# Reading a Serine-Marked Surface: Binder Replacements on an Anti-Sigma Factor Antagonist

Two neighbouring serines, at the start of a helix, mark the surface this binder covers. The target is an anti-sigma factor antagonist, from a family typically switched by phosphorylation of a conserved serine. Around the pair lie greasy leucines, a valine and several arginines.

The structures and binding outcomes here all come from computation; none is a laboratory measurement.

Target sequence: MNAEALNVEVTVVDPEVAVVAVQGDLDADTGTYLHHQLANQLVHGRRHLVLDLRAVPFMDSSGLGIIIRAINDTKRVDGSVRLAALAPALRRLLDLTGISVTTPVHADPEEALAAIPRTPPAPAAAESEGGASAGADRAATGPVPGSG

Starting binder: NLSRSAKEFFKAFFEALAERLKEAEESGEDDEEELRVLKRSLKSFSSGSMFDFFTDEDDLELFMERFQNFIKRQ

The serines are the target's S61 and S62. Every replacement below is in the binder. A design that is predicted to do better becomes the new baseline, with all its replacements; otherwise they are all dropped.

## 1. E33D, V37T and F53Y

In helix 2, E33 has no steady contact and V37 packs on the target's A89. In helix 3, F53 lies against the target's H35, S62, G65 and I66. Claim: the E33D, V37T, F53Y design and the baseline bind the target about equally. True or false?

Prediction: False; the design binds better, and becomes the baseline. T37 keeps A89, and Y53 keeps its packing while adding a hydrogen bond to the target's T32. The likely reason is that tyrosine keeps the aromatic ring and adds a polar hydroxyl, though the three changes are not separated.

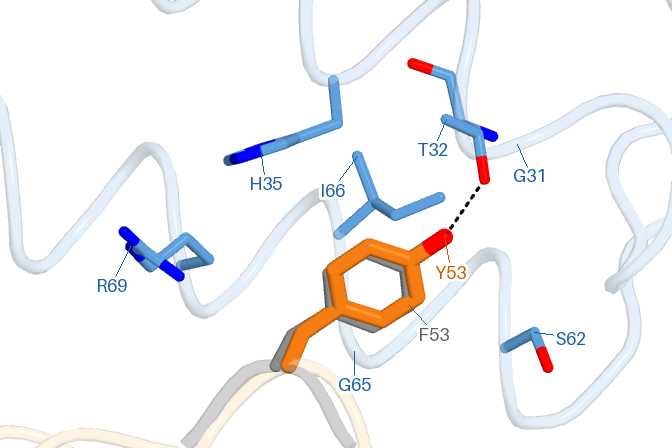
Close-up of F53Y, old side chain gray and new one orange, with target residues including T32, H35, S62 and I66 in blue. These views use one predicted model apiece and draw its polar contacts as dashes; some don't hold up in repeat predictions, and the text doesn't count them.

## 2. E34Q, S41G and L42F

All three sit in helix 2. E34 packs on the target's P88, S41 hydrogen-bonds to the backbone of its M59, and both S41 and L42 pack on its L93. Might this design be expected to bind the target more poorly?

Prediction: Yes, far poorer binding is expected. The model finds no reliable placement for this design, so there are no new contacts to read. One plausible factor is glycine's lack of a side chain to make the bond to M59.

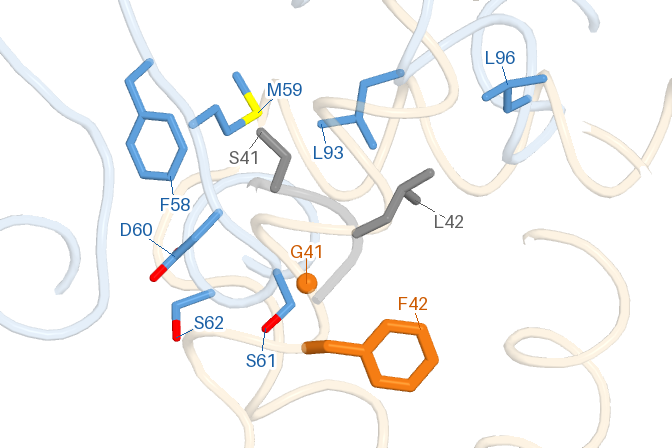
Close-up of S41G and L42F, laid onto the earlier design's pose, with the target's M59, S61, L93 and L96.

## 3. L38I, D56N and F70W

L38 in helix 2 packs on the target's R92, L93 and L96. D56, in a loop, forms a salt bridge with its R76. F70 in helix 4 packs on its L96, T97, G98 and V101. Summarise the binding consequence of this design for the target.

Prediction: Strongly reduced binding. Again the pose is too uncertain to interpret. Asparagine has no charge to pair with R76, which may contribute, but tryptophan's extra bulk cannot be ruled out.

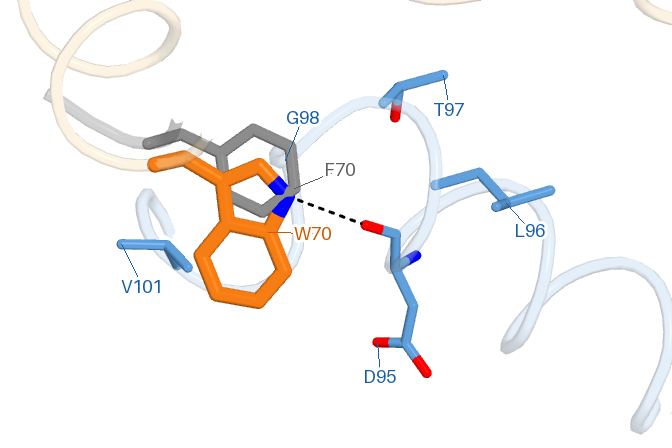
Close-up of F70W with the target's D95, L96, T97, G98 and V101.

## 4. T55D and F67Q

T55, in the loop before helix 4, only grazes the target's R69. F67, in helix 4, lies lightly against its T97. Could you please describe how this design fares against the target compared with the baseline?

Prediction: It fares worse. D55 does gain a salt bridge with R69, while Q67 makes only slight contacts, and the binder's M50 loses its packing on the target's L64. Swapping a greasy ring for a polar side chain probably costs more than the new salt bridge returns.

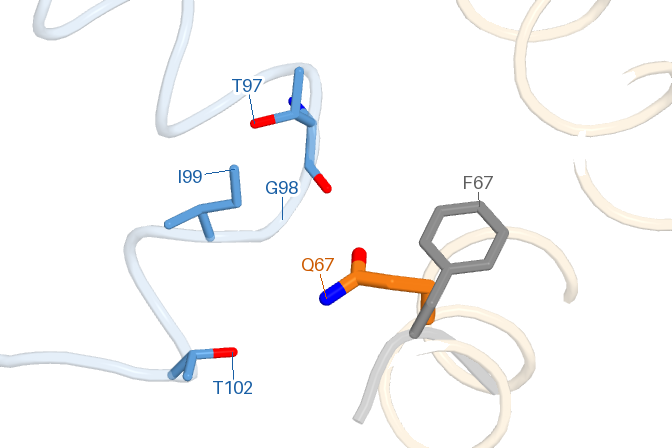
Close-up of F67Q with the target's T97, G98, I99 and T102.

## 5. F13V, A24I and Y53F

In helix 1, F13 packs on the target's T97 and A24 just reaches its R92. Y53 holds the helix 3 position described in design 1, including the bond to T32. Would you expect these replacements to destabilise the binder–target complex?

Prediction: Yes, the complex is likely much destabilised. With no dependable pose, the contacts cannot say why. Valine is smaller than phenylalanine, and Y53F removes a hydroxyl; either may matter.

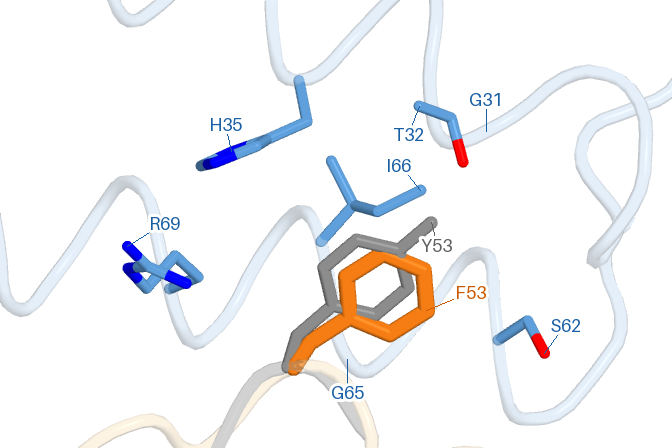
Close-up of Y53F in the design with F13V and A24I, with the target's T32, H35, S62 and R69.

## 6. Y53F and F70M

Y53 again bonds to the target's T32 and packs on H35, S62, G65 and I66. F70 packs on its L96, T97, G98 and V101. Explain what this pair does to the binding of the binder.

Prediction: It impairs binding. F53 loses T32 and H35, and M70 keeps only G98. The likely cause is the loss of a hydroxyl at one position and an aromatic ring at the other, in unknown proportion.

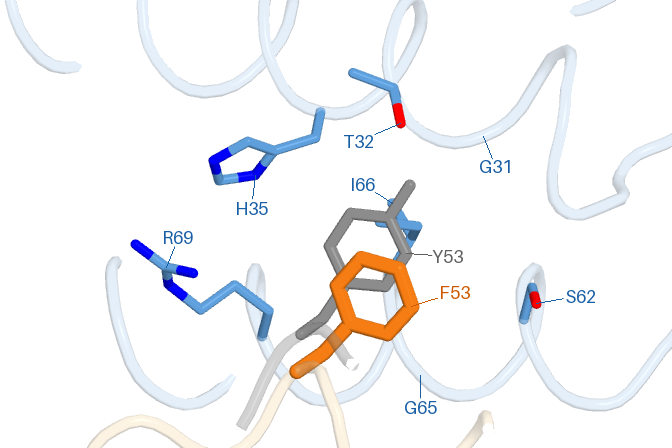
Close-up of Y53F in the design with F70M, with the target's T32, H35, S62 and G65.

## 7. A24L, D30L and F70Y

A24 barely meets the target's R92, while D30, in the loop after helix 1, forms a salt bridge with it. F70 packs on the target's L96, T97, G98 and V101. Claim: this design and the baseline bind the target about equally. True or false?

Prediction: False; the design binds better, and all three replacements stay. L24 and L30 both pack on R92, and the binder's E29 takes up a salt bridge with it. Y70 gains a hydrogen bond to the backbone of the target's D95. Added greasy contact and a new hydroxyl probably help, with no single change isolated.

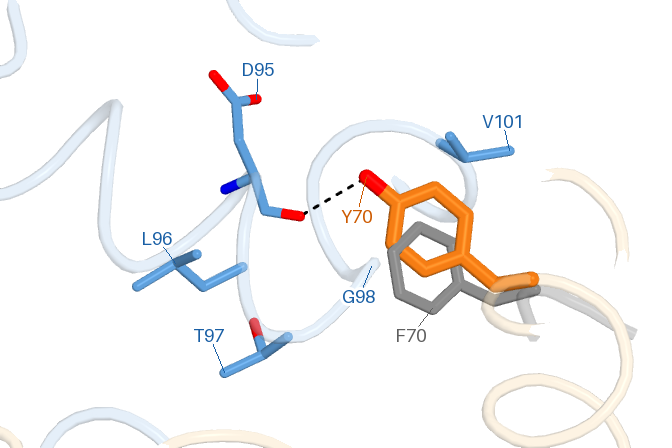
Close-up of F70Y with the target's D95, T97, G98 and V101.

## 8. E29K, S49G and F67Q

E29 now forms a salt bridge with the target's R92. S49, in helix 3, hydrogen-bonds to S61 and S62, and F67 packs on T97. Might this design be expected to bind the target more poorly?

Prediction: Yes, far more poorly. K29 only skims R92, G49 loses both serine bonds, and Q67 bonds to the backbone of T97. Lysine near arginine sets like charges together, a probable part of the loss.

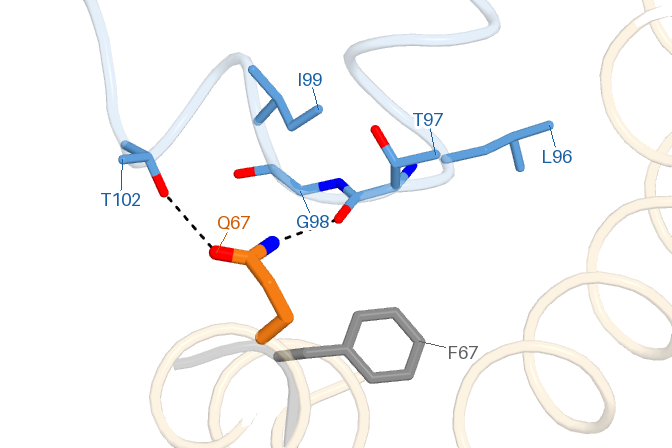
Close-up of F67Q in the design with E29K and S49G, with the target's L96, T97 and I99.

## 9. R20E and S49G

R20, in helix 1, hydrogen-bonds to the backbone of the target's L96, and S49 bonds to S61 and S62. Summarise the binding consequence of this design for the target.

Prediction: Greatly reduced binding. E20 still packs on L96 but without the hydrogen bond, and G49 merely brushes the serines. The lost polar contacts at both positions are a reasonable explanation.

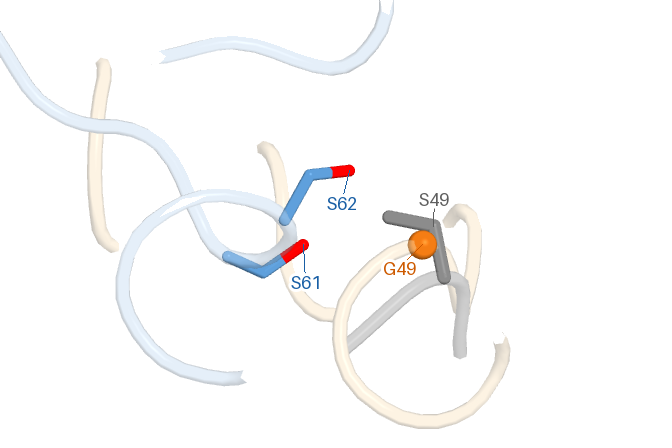
Close-up of S49G in the design with R20E, with the target's S61 and S62.

## 10. D31T and L42I

D31, in a loop, has no steady contact with the target; L42 packs on its L96. Could you please describe how this design fares against the target compared with the baseline?

Prediction: It fares better, so T31 and I42 are kept. Yet I42 only lightly touches the target's L93 and L96, and the binder's S44 loses a side-chain bond to S61, while R20 gains packing on L96. These contacts do not clearly explain the gain.

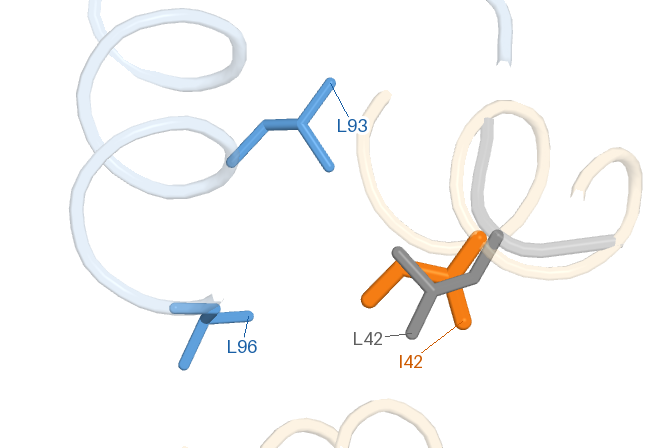
Close-up of L42I with the target's L93 and L96.

## 11. E34K, L38V and F45L

E34 packs on the target's P88, L38 on R92, L93 and L96, and F45 on S61, L64 and L93. All three are in helix 2. Would you expect these replacements to destabilise the binder–target complex?

Prediction: Yes, severely. No trustworthy pose emerges. Valine and leucine are each smaller than the residue they replace, and lysine reverses a charge in an arginine-rich area, so several causes are possible.

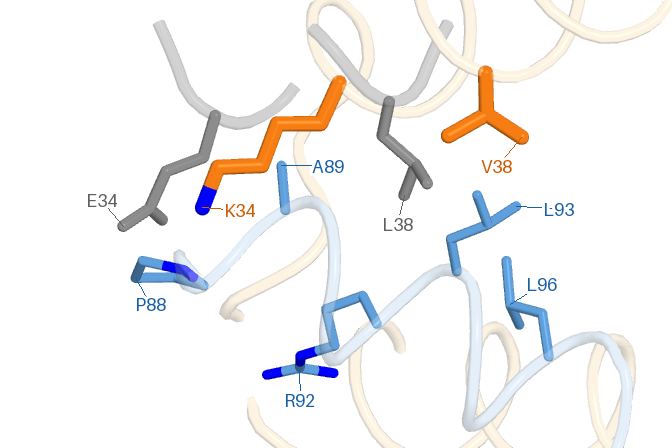
Close-up of L38V and E34K, laid onto the earlier design's pose, with the target's P88, R92, L93 and L96.

## 12. S41A, R66T and Y70F

S41 bonds to the backbone of the target's M59, and Y70 to that of its D95. R66, in helix 4, sits near K75, a like charge. Explain what this design does to the binding of the binder.

Prediction: It impairs binding badly. T66 gains a hydrogen bond to T102, and A41 and F70 still pack, but both backbone bonds vanish. Alanine and phenylalanine have no hydroxyl, which probably outweighs the gain at 66.

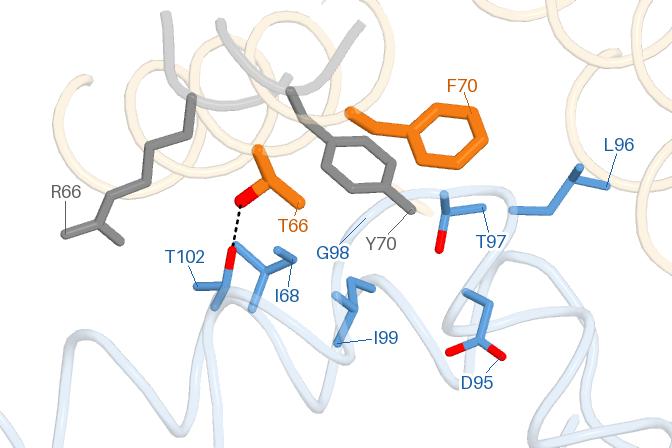
Close-up of Y70F and R66T with the target's D95, T97, G98 and T102.

## 13. L24M, F45Y and M50A

L24 packs on the target's L96, F45 on S61, L64 and L93, and M50 on S61. Claim: this design and the baseline bind the target about equally. True or false?

Prediction: False; the design binds far worse. M24 touches R92 and L96, A50 keeps S61, and Y45 loses L93. A polar hydroxyl added beside leucines is a possible cost, as is alanine's smaller surface.

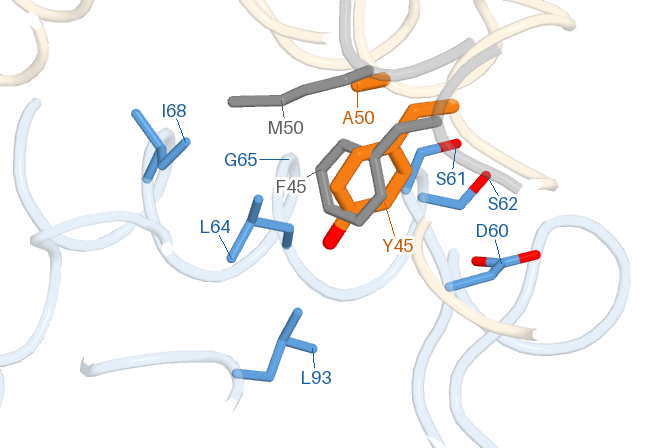
Close-up of F45Y and M50A with the target's S61, L64 and L93.

## 14. E34M, S44H and S49L

E34 packs on the target's P88. S44 packs on D60 and hydrogen-bonds with S61, while S49 bonds to both serines. Might this design be expected to bind the target more poorly?

Prediction: Yes, much poorer binding is expected. The pose is unresolved. Leucine cannot hydrogen-bond through its side chain, so losing S49's bonds is one likely factor.

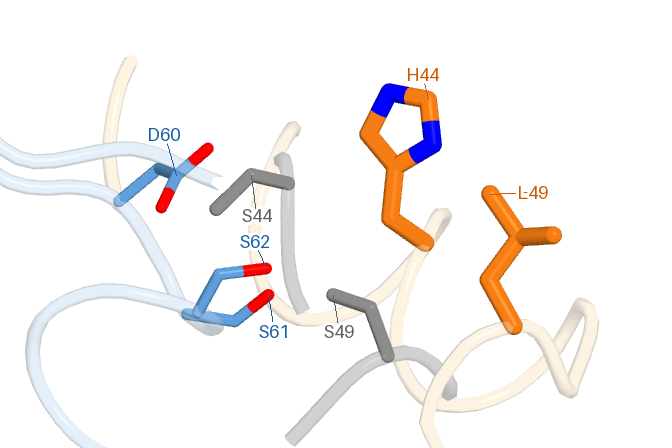
Close-up of S44H and S49L, laid onto the earlier design's pose, with the target's D60, S61 and S62.

## 15. L17A, I42M and Y70H

L17, in helix 1, packs on the target's L96 and T97. I42 lightly touches L93 and L96, and Y70 bonds to the backbone of D95. Summarise the binding consequence of this design for the target.

Prediction: Severely reduced binding. A17 keeps only T97, M42 grazes L93, and H70 loses both D95 and T97. Alanine's smaller greasy surface probably contributes, alongside the lost bond.

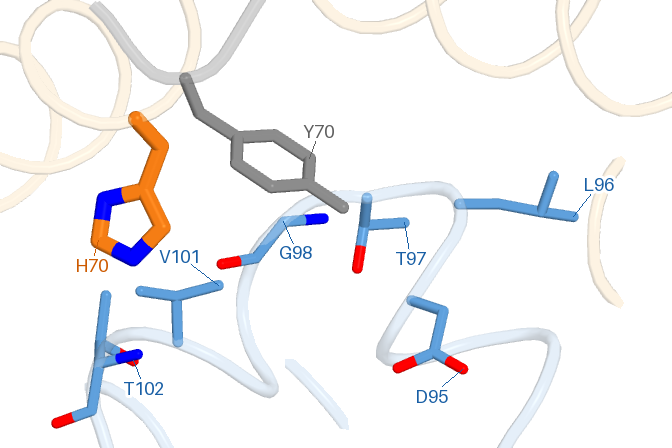
Close-up of Y70H with the target's D95, T97, G98 and V101.

## 16. F13R, D56W and F67Y

F13 and F67 both pack on the target's T97, and D56 forms a salt bridge with R76. Could you please describe how this design fares against the target compared with the baseline?

Prediction: It fares far worse. R13 scarcely meets L96, W56 touches nothing steadily, and Y67 adds a bond to the backbone of L96. Uncharged tryptophan cannot replace the salt bridge, a likely part of the loss.

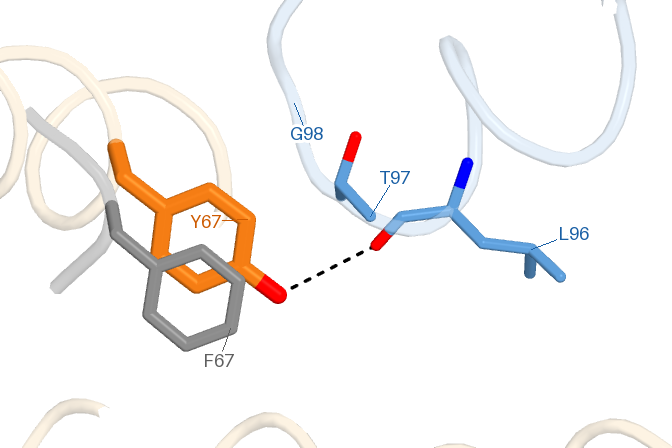
Close-up of F67Y with the target's L96, T97 and G98.

## 17. R20E, L30V and S41A

R20 packs on the target's L96, L30 on R92, and S41 bonds to the backbone of M59. Would you expect these replacements to destabilise the binder–target complex?

Prediction: Yes, heavily. E20 and V30 keep their packing, while A41 packs on F58 and L93 but loses the bond to M59. That missing hydroxyl is the clearest candidate, though not an isolated one.

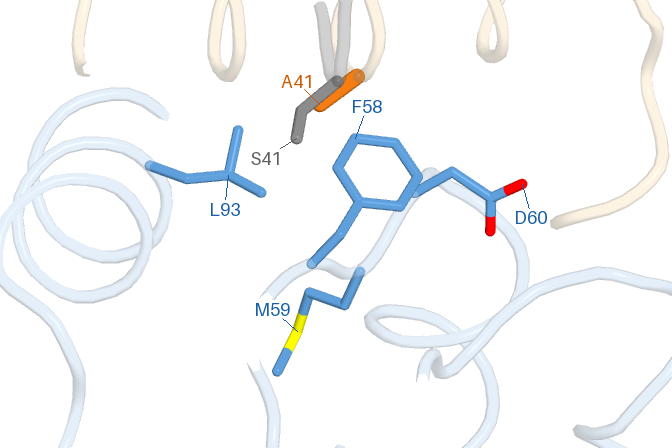
Close-up of S41A with the target's F58, M59 and L93.

## 18. F13L and R20Y

F13 packs on the target's T97 and R20 on its L96. Explain what this pair does to the binding of the binder.

Prediction: It impairs binding greatly. L13 has no steady contact, and Y20 still packs on L96. Packing on T97 by the binder's L17 and Y70 also disappears. Losing the aromatic ring at 13 may be part of the cause.

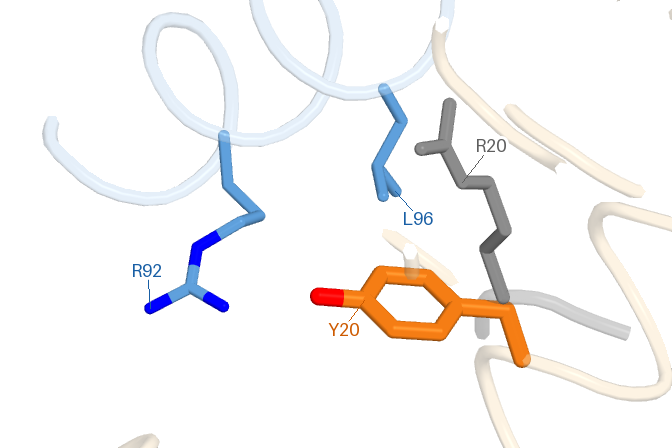
Close-up of R20Y with the target's R92 and L96.

## 19. A12E, S49G and F67R

A12, in helix 1, has no steady contact. S49 bonds to the target's S61 and S62, and F67 packs on T97. Claim: this design and the baseline bind the target about equally. True or false?

Prediction: False; the design binds far worse. G49 hardly meets the serines, and R67 still packs on T97, but Y70 no longer does. The serine bonds lost with S49's side chain are a likely contributor.

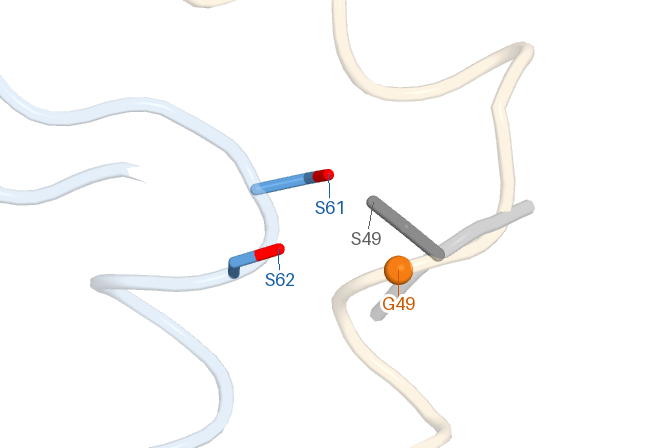
Close-up of S49G in the design with A12E and F67R, with the target's S61 and S62.

## What this target wants from a binder

The best design is the baseline set by design 10. It carries E33D, V37T, F53Y, A24L, D30L, F70Y, D31T and L42I, and is predicted to bind far better than the start.

Final binder: NLSRSAKEFFKAFFEALAERLKELEESGELTEDELRTLKRSIKSFSSGSMFDYFTDEDDLELFMERFQNYIKRQ

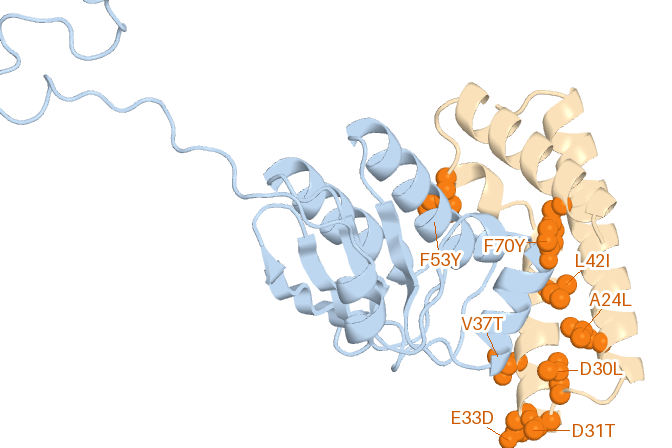
The whole final complex, target pale blue and binder pale orange, with the side chains that differ from the start as orange spheres.

Every design combines replacements, so these lessons describe what the predictions favor, not proven single effects.

Around the target's L93, L96 and T97, they favor large greasy side chains: F13, L17, L38, F45 and F67. Every smaller, polar or charged substitute tried there comes in a losing design. Near R92, leucine at 24 and 30 appears in a gaining design, with E29 supplying the negative charge; E29K loses.

Tyrosine is favored at 53 and 70. Designs that return either to phenylalanine lose, although Y53's bond to T32 is absent from the final model. At the serines and M59, small hydroxyl side chains suit: S49 and S41 lose in every design that changes them. D56, opposite R76, is best left acidic, and R20 and E34 are best left alone.

Position 42 is subtler: isoleucine is in a gaining design, phenylalanine and methionine in losing ones, and the contacts do not say why. Above all, avoid trading greasy contact for charge, or removing a hydroxyl that bonds to the target. A new salt bridge, as with T55D, does not guarantee a predicted gain.